# A nanobody against an MmcQ/YjbR family protein

The starting design is a 125-residue nanobody that sits against its target, an MmcQ/YjbR family DNA-binding protein from *Fimbriimonas ginsengisoli*, mainly through CDR3, with help from CDR1.

Target sequence: MDSVNSHFPTIQAHCLSKPNAYEDYPWGDTVWKVKPKDKIFCFGGVDSDKITVKATQDEQAALTQLPGIVPAPYLARHGWISVDLAEPQNAEMALELIDRSYELVVSPPKKSKVHPQPS

Starting nanobody: QVQLVESGGGVVQPGRSLRLSCAASGSISIVAVIGWYRQAPGKQRELVASIIVDTGRINYADSVKGRFTISRDNSKNTMYLQMNSLKPEDTAVYYCYANALVIDEDGDLVVGDYWGQGTQVTVSS

The predicted pose of the binder on its target:
């Protein structure tokens, strides 16, 4: 990998295309958030070869069997995953994973007293 | 919820040292930045020192560089400000600060800024 984060412009454009999405920089790291509650649906910096997104716990269990996808540190019990974009198939899949994370954040599961479920 | 409590302030003579402590408690997900700010009477709050937790990069205000040292002890959830060679212009209320990514009750991630209540440092002869 000779280029620094060659995927960032594509990730950035995709995140900003989501309704009510905006970009913020807590201490240099890029996060993408959605109004009105300012929740994060994706984060990863310009110098990062990884993005972090939300999934359901069932989705996390399946996705983390793939190369370059691991449970996100400190966030794993809530379904968050870290996706290594240096894996070419992960870079393509990343846009779908962002869409899924956005969907979960704007429309959280409503009946999950026992288990969060994908809609 | 992160709660920050400072201690170690006091009155000292110029040229002496103080060590401030900041103990963090509550639910902590990802702490992105920790630091110290200060506010002298009639002035705006200003950065003194900060650590970007992920990289360990430390930044100091020019007015304290070489005299103050920020550090942390993750095993105690505590950060410190060692203030050496204190000058009258260091007189201020010192606040500890954290920027953190926290998980809410829905499992969603939000950004939070957390401040301590402040500890007075007075440098006078």
């Amino acid at each position: 990998m000779d280029s620094v984060n060659s995927h960032f412009p594509t990730i950035q454009a995709h995140c900003l295309s989501k309704p009510n999405a905006y970009e913020d920089y807590p201490w240099g790291d890029t996060v993408w958030k959605v109004k009105p509650k300012d929740k994060i649906f994706c984060f990863g910096g310009v110098d990062s070869d990884k993005i972090t997104v939300k999934a359901t716990q069932d989705e996390q269990a399946a996705l983390t069997q793939l190369p370059g996808i691991v449970p996100a540190p400190y966030l794993a019990r809530h379904g968050w995953i870290s996706v290594d974009l240096a894996e070419p198939q992960n870079a393509e899949m990343a846009l779908e994973l962002i869409d899924r994370s956005y969907e979960l954040v704007v429309s959280p599961p409503k009946k999950s007293k026992v288990h969060p479920q994908p809609s | 919820q992160v709660q920050l409590v400072e201690s170690g302030g006091g009155v000292v003579q110029p040229g002496r040292s103080l060590r401030l402590s900041c103990a963090a408690s509550g639910s902590i997900s990802i702490v992105a930045v920790i630091g110290w700010y200060r506010q002298a009477p009639g002035k705006q709050r200003e950065l003194v020192a900060s650590i970007i937790v992920d990289t360990g990069r430390i930044n100091y205000a020019d007015s304290v560089k070489g005299r103050f040292t920020i550090s942390r002890d993750n095993s105690k959830n505590t950060m410190y400000l060692q203030m050496n060679s204190l000058k009258p212009e260091d007189t201020a209320v010192y606040y500890c600060y954290a920027n953190a990514l926290v998980i809410d009750e829905d499992g969603d991630l939000v950004v939070g800024d957390y401040w301590g209540q402040g500890t007075q440092v007075t440098v006078s002869s």

Residues are numbered sequentially along each chain, not by an antibody scheme. All structures and binding outcomes here come from computed models, not measurements.

In CDR3, the binder's Asp104, Asp106 and Asp108 form salt bridges with target Lys39, and Asp108 also reaches target Lys54. Binder Leu109 pairs its backbone with a target strand at Ile40. In CDR1, Ile30 and Val33 lie against the target's loop residues Tyr74, Leu75 and Trp27, while Asp54 in CDR2 sits near the like-charged target Asp29. Each design is built on, and compared with, the parent sequence, meaning the best one so far.

## 1. Position 33

The first design puts alanine in place of Val33, a CDR1 residue resting against target Trp27. The substitution is expected to weaken the complex, and the parent sequence stays.

The model gives no reliable placement for this variant. Alanine lacks valine's two branching methyl groups, so it probably covers too little of the indole ring.

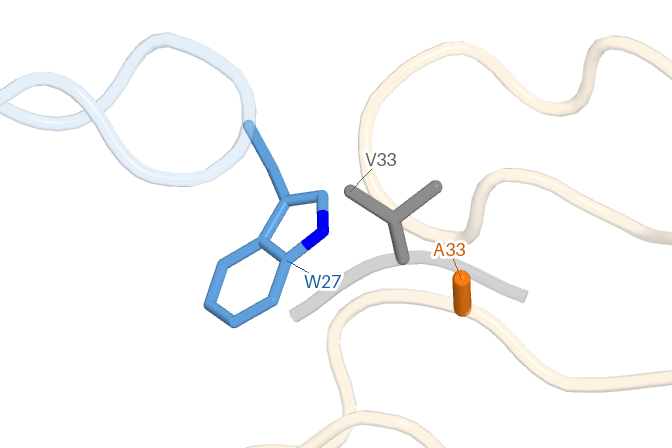
Alanine in place of Val33 beside target Trp27, with the old side chain gray, the new one orange and target residues blue. Only one of the repeated predictions is pictured each time, with dashes for its possible hydrogen bonds; a bond that most other predictions lack is treated as absent in the text.

## 2. Positions 107 and 108

Here CDR3 takes tyrosine in place of Gly107 and leucine in place of Asp108. The glycine backbone hydrogen-bonds to target Lys54 and Trp80; the aspartate pairs with target Lys39 and Lys54 and touches Val105. This variant is predicted to bind less strongly, and neither substitution is kept.

Its position on the target is uncertain. Leucine cannot form salt bridges, and a tyrosine ring may crowd the loop, but the two effects cannot be separated.

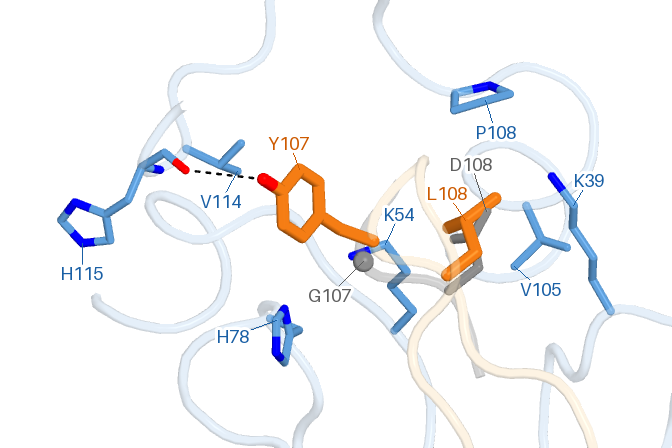
Tyrosine at 107 and leucine at 108, with target residues including Lys39, Lys54, His78 and Val105.

## 3. Position 109

Next comes aspartate in place of Leu109, whose side chain nestles among target Ile40, Phe43, Leu75 and Trp80. With aspartate present, predicted binding appears diminished, so leucine stays.

No dependable arrangement emerges. The likely cost is putting a carboxylate in a hydrophobic pocket, where it would shed water without finding a countercharge.

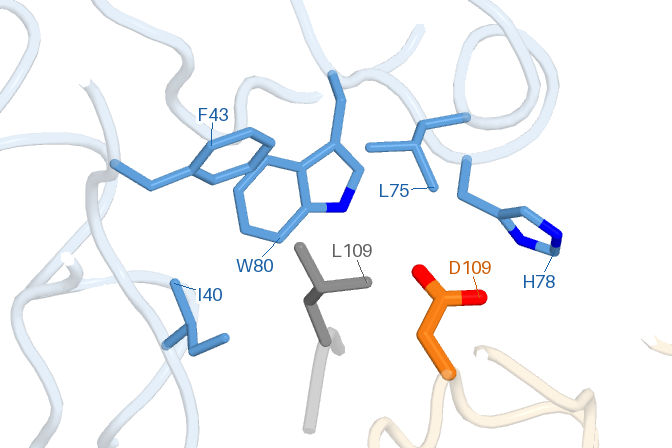
Aspartate in place of Leu109, overlaid on the parent's pose, among target Ile40, Phe43, Leu75, His78 and Trp80.

## 4. Positions 30 and 111

This design has leucine in place of Ile30, which touches target Tyr74 and Leu75, and tryptophan in place of Val111, which only grazes target Ile40. The prediction is a step back from the parent sequence, and both are dropped.

The complex cannot be modelled with confidence. Tryptophan may be too bulky beside the target strand, or leucine's different branching may fit poorly; either could be responsible.

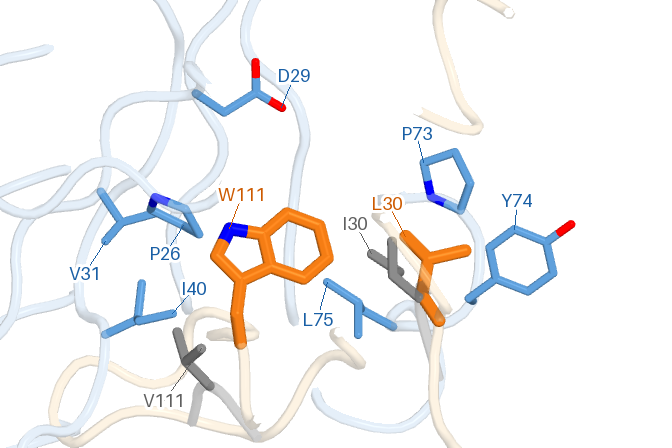
Leucine at 30 and tryptophan at 111, overlaid on the parent's pose, with target residues including Pro26, Ile40, Tyr74 and Leu75.

## 5. Position 104

Glycine goes in place of Asp104, one of the CDR3 partners of target Lys39. This is expected to weaken the complex, and the aspartate is retained.

The variant has no well-defined binding position. Losing the salt bridge is the simplest explanation, though glycine could also loosen the loop.

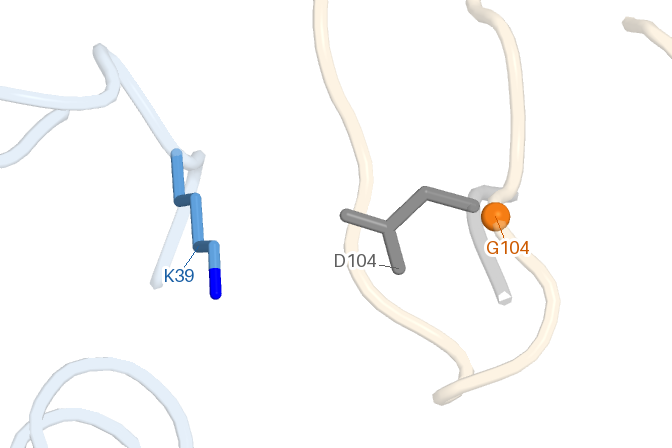
Glycine in place of Asp104, near target Lys39.

## 6. Position 104

The same salt bridge to target Lys39 is at issue with histidine in place of Asp104. This variant is predicted to bind less strongly than the parent sequence, which stands.

Again the placement is unreliable. Histidine supplies a polar side chain but no negative charge, so together with the glycine result it suggests that the carboxylate itself matters.

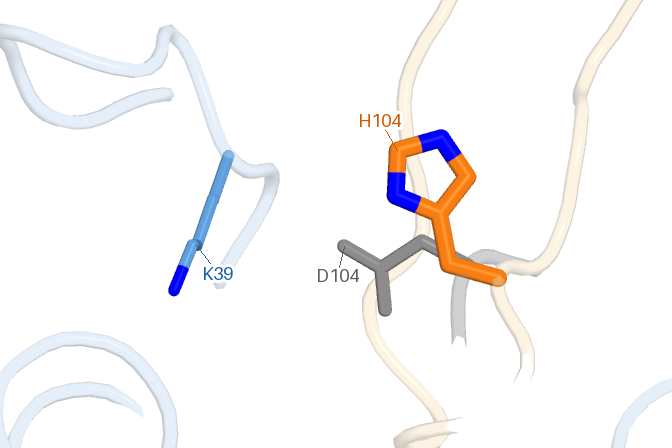
Histidine in place of Asp104, near target Lys39.

## 7. Position 32

This design puts methionine in place of Ala32, a CDR1 residue with no consistent target contact. Binding appears enhanced in the prediction, and the variant becomes the parent sequence.

Met32 reaches target Trp27, and a flexible, sulfur-containing side chain suits an aromatic face, which plausibly explains the gain. Other shifts may contribute: binder Asn99 now touches target Pro26, and binder Asp54 is no longer close to target Asp29. The backbone hydrogen bond from Gly107 to target Lys54 is lost.

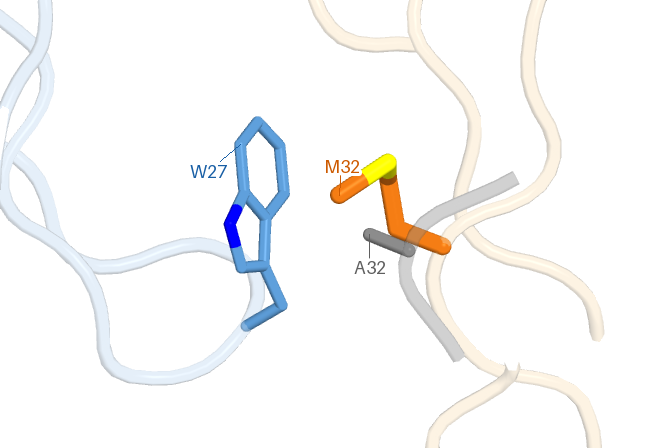
Methionine in place of Ala32, beside target Trp27.

## 8. Positions 30 and 107

Alanine goes in place of Ile30, which lies against target Tyr74 and Leu75, and aspartate in place of Gly107, whose backbone bonds to target Trp80. The pair is a predicted improvement on the parent sequence, and both are carried forward.

Ala30 keeps only the Tyr74 contact. Asp107 makes a salt bridge and a backbone hydrogen bond with target Lys54, plus a hydrogen bond to His78. Elsewhere, binder Val111 gains target Trp27, Ile103 loses target Leu75, Asp106 loses its backbone bond to target Lys54, and the Asp54 clash of charges with target Asp29 returns. An extra carboxylate suits this basic patch, but neither substitution is tested alone, so the credit belongs to the pair.

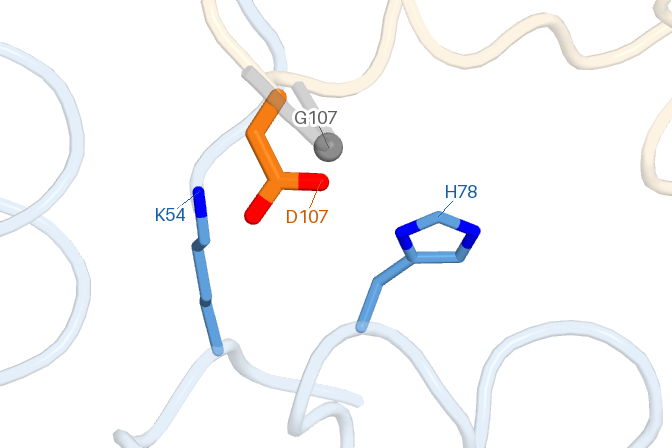
Aspartate in place of Gly107, with target Lys54 and His78.

## 9. Positions 106 and 109

CDR3 now takes arginine in place of Asp106, a salt-bridge partner of target Lys39, and tyrosine in place of Leu109, which contacts target Ile40, Leu75 and Trp80. The combination is expected to weaken the complex severely and is discarded.

The model finds no convincing position for it. Arginine would bring positive charge up to a lysine, and tyrosine may overfill the leucine's pocket; their shares of the loss are unknown.

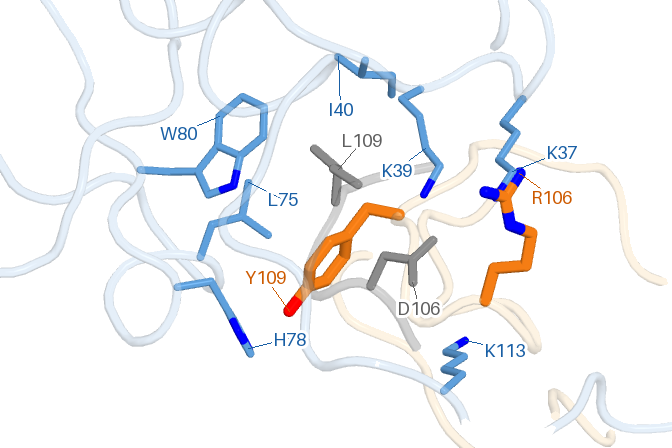
Arginine at 106 and tyrosine at 109, overlaid on the parent's pose, with target residues including Lys39, Ile40, Leu75 and Trp80.

## 10. Position 29

In CDR1, valine goes in place of Ser29, which just brushes target Tyr74 and Leu75. The variant is predicted to bind about as strongly as the parent sequence, so serine remains.

Val29 does make fuller contact with both residues. That contact brings no clear benefit, and the structure does not show why.

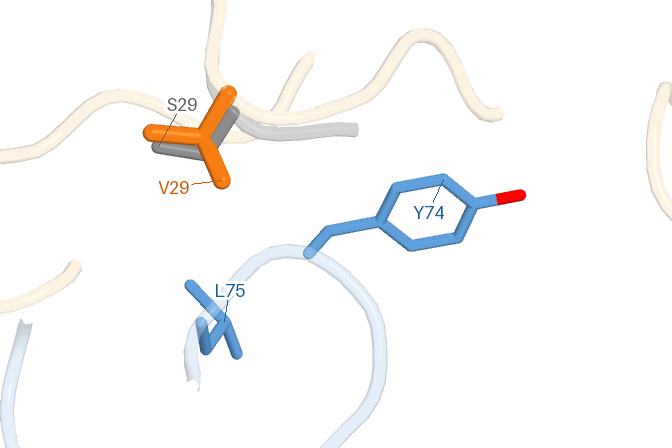
Valine in place of Ser29, beside target Tyr74 and Leu75.

## 11. Position 99

This design has leucine in place of Asn99, a CDR3 residue that touches target Pro26 and hydrogen-bonds to its backbone. With leucine, modelled binding appears enhanced, and this becomes the parent sequence.

Leu99 still lies against Pro26, without the hydrogen bond, while binder Val111 loses contact with target Trp27 and Ile40. The contacts alone do not explain a gain. Possibly a nonpolar side chain is cheaper to bury against the proline ring than an amide.

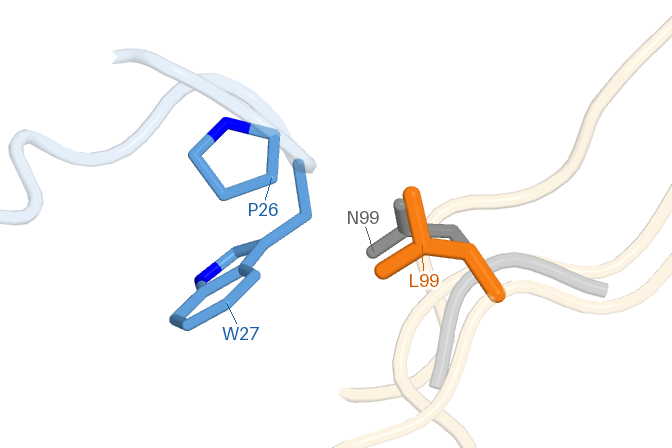
Leucine in place of Asn99, with target Pro26 and Trp27.

## 12. Positions 110 and 111

Threonine goes in place of Val110, which leans on target Lys39, and arginine in place of Val111, now against target Pro26. The prediction is a large regression from the parent sequence, and both valines stay.

The binder shifts. Thr110 has no consistent contact and Arg111 only skims Pro26. Salt bridges from Asp104 and Asp106 to target Lys39, and from Asp108 to target Lys54, disappear. New contacts, binder Arg57 with target Asp47, Leu99 with Trp27 and Leu101 with Phe43, evidently do not compensate. Either the added polarity or the positive charge could be unseating the loop.

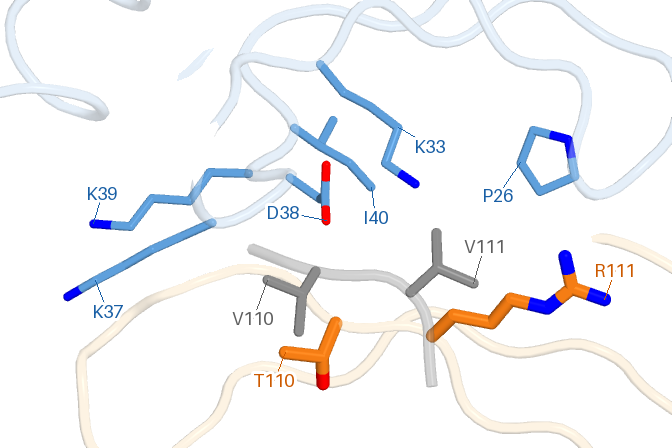
Threonine at 110 and arginine at 111, with target residues including Pro26, Lys39 and Ile40.

## 13. Position 103

Here histidine goes in place of Ile103, which rests against target His78. The substitution is expected to weaken the complex greatly, so isoleucine is kept.

No trustworthy complex is obtained. A flat, polar imidazole probably cannot reproduce the branched hydrocarbon's fit against the target ring.

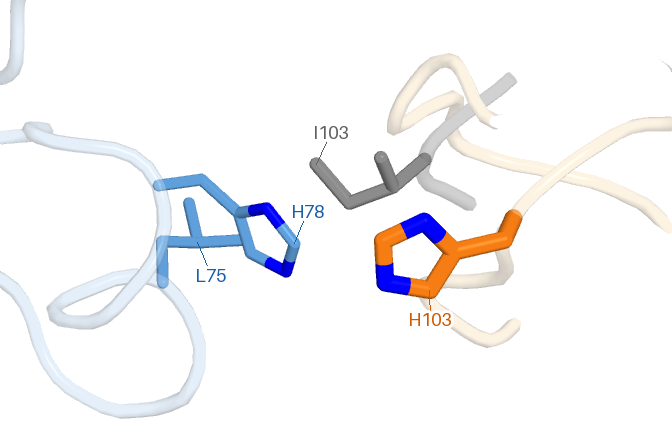
Histidine in place of Ile103, overlaid on the parent's pose, near target Leu75 and His78.

## 14. Position 101

This design puts lysine in place of Leu101, which in the current parent sequence contacts target Trp27. The variant is predicted to bind far less strongly and is set aside.

Its placement is unresolved. Lysine has ample length, but likely brings a charge into a site that favors a compact hydrophobic group.

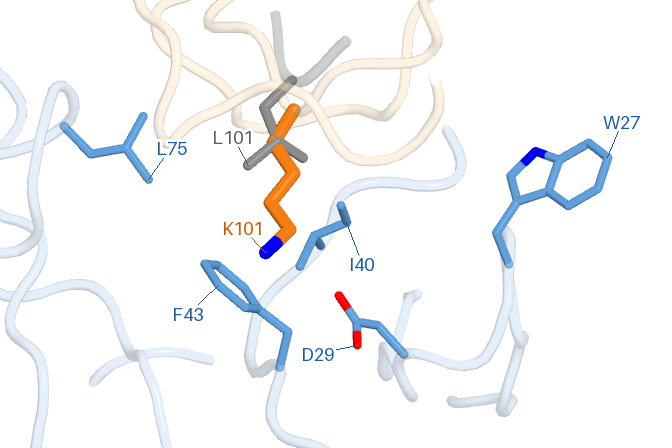
Lysine in place of Leu101, with target Trp27, Asp29, Ile40, Phe43 and Leu75.

## 15. Position 101

Alanine goes in place of Leu101, the same neighbor of target Trp27. Predicted binding appears sharply diminished, and the parent sequence is unchanged.

The binder adopts a different pose, in which Ala101 only grazes target Leu75. Taken with lysine, this suggests the position needs both nonpolar character and enough bulk.

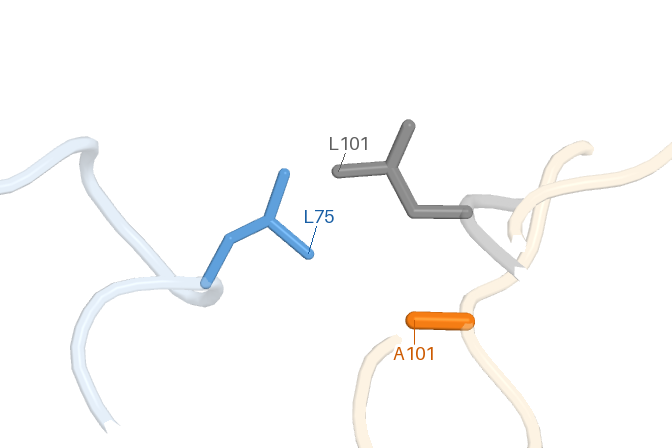
Alanine in place of Leu101 near target Leu75, with the parent binder overlaid on the variant's pose.

## The best design and what the target wants

The best is design 11, which has alanine in place of Ile30, methionine in place of Ala32, leucine in place of Asn99 and aspartate in place of Gly107. It is predicted to bind far better than the start, with a confidently modelled interface.

Final nanobody: QVQLVESGGGVVQPGRSLRLSCAASGSISAVMVIGWYRQAPGKQRELVASIIVDTGRINYADSVKGRFTISRDNSKNTMYLQMNSLKPEDTAVYYCYALALVIDEDDDLVVGDYWGQGTQVTVSS

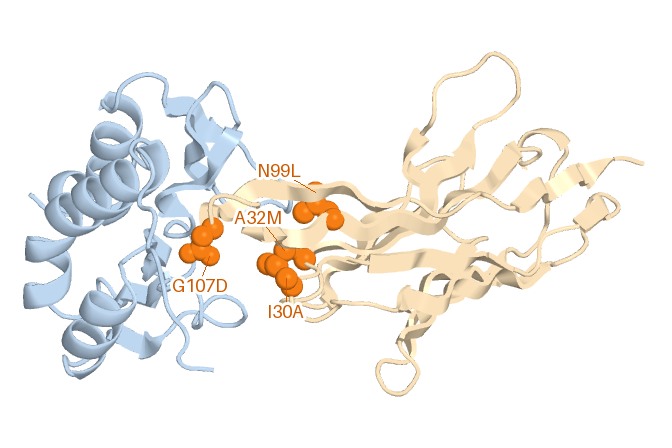
The whole final complex, target pale blue and binder pale orange, with side chains that differ from the start as orange spheres.

The predictions favor an acidic CDR3 facing the target's lysines. Binder Asp104, Asp106 and Asp108 engage target Lys39, Asp108 also pairs with Lys54, and Asp107 hydrogen-bonds to Lys54 and His78. Only Asp104 is tested by itself, so the case for the others rests on contacts and paired substitutions.

Around those charges, the models favor well-fitted nonpolar side chains. Binder Met32, Val33 and Leu101 cover target Trp27, Leu99 and Val111 meet Pro26, Ile103 meets His78, and Val110 lies along Lys39. Leu109 pairs with the target strand and fills the pocket of Ile40, Leu75 and Trp80. Near target Tyr74 there seems to be more latitude, since alanine is accommodated at binder position 30 and valine at 29 makes little difference.

The predictions argue against removing acidic groups from CDR3, shrinking binder Val33 or Leu101, and placing polar or charged side chains at 101, 103 or 109. Large aromatics at 107, 109 or 111, arginine at 106 or 111, and threonine at 110 are also suspect, though each appears only alongside another substitution.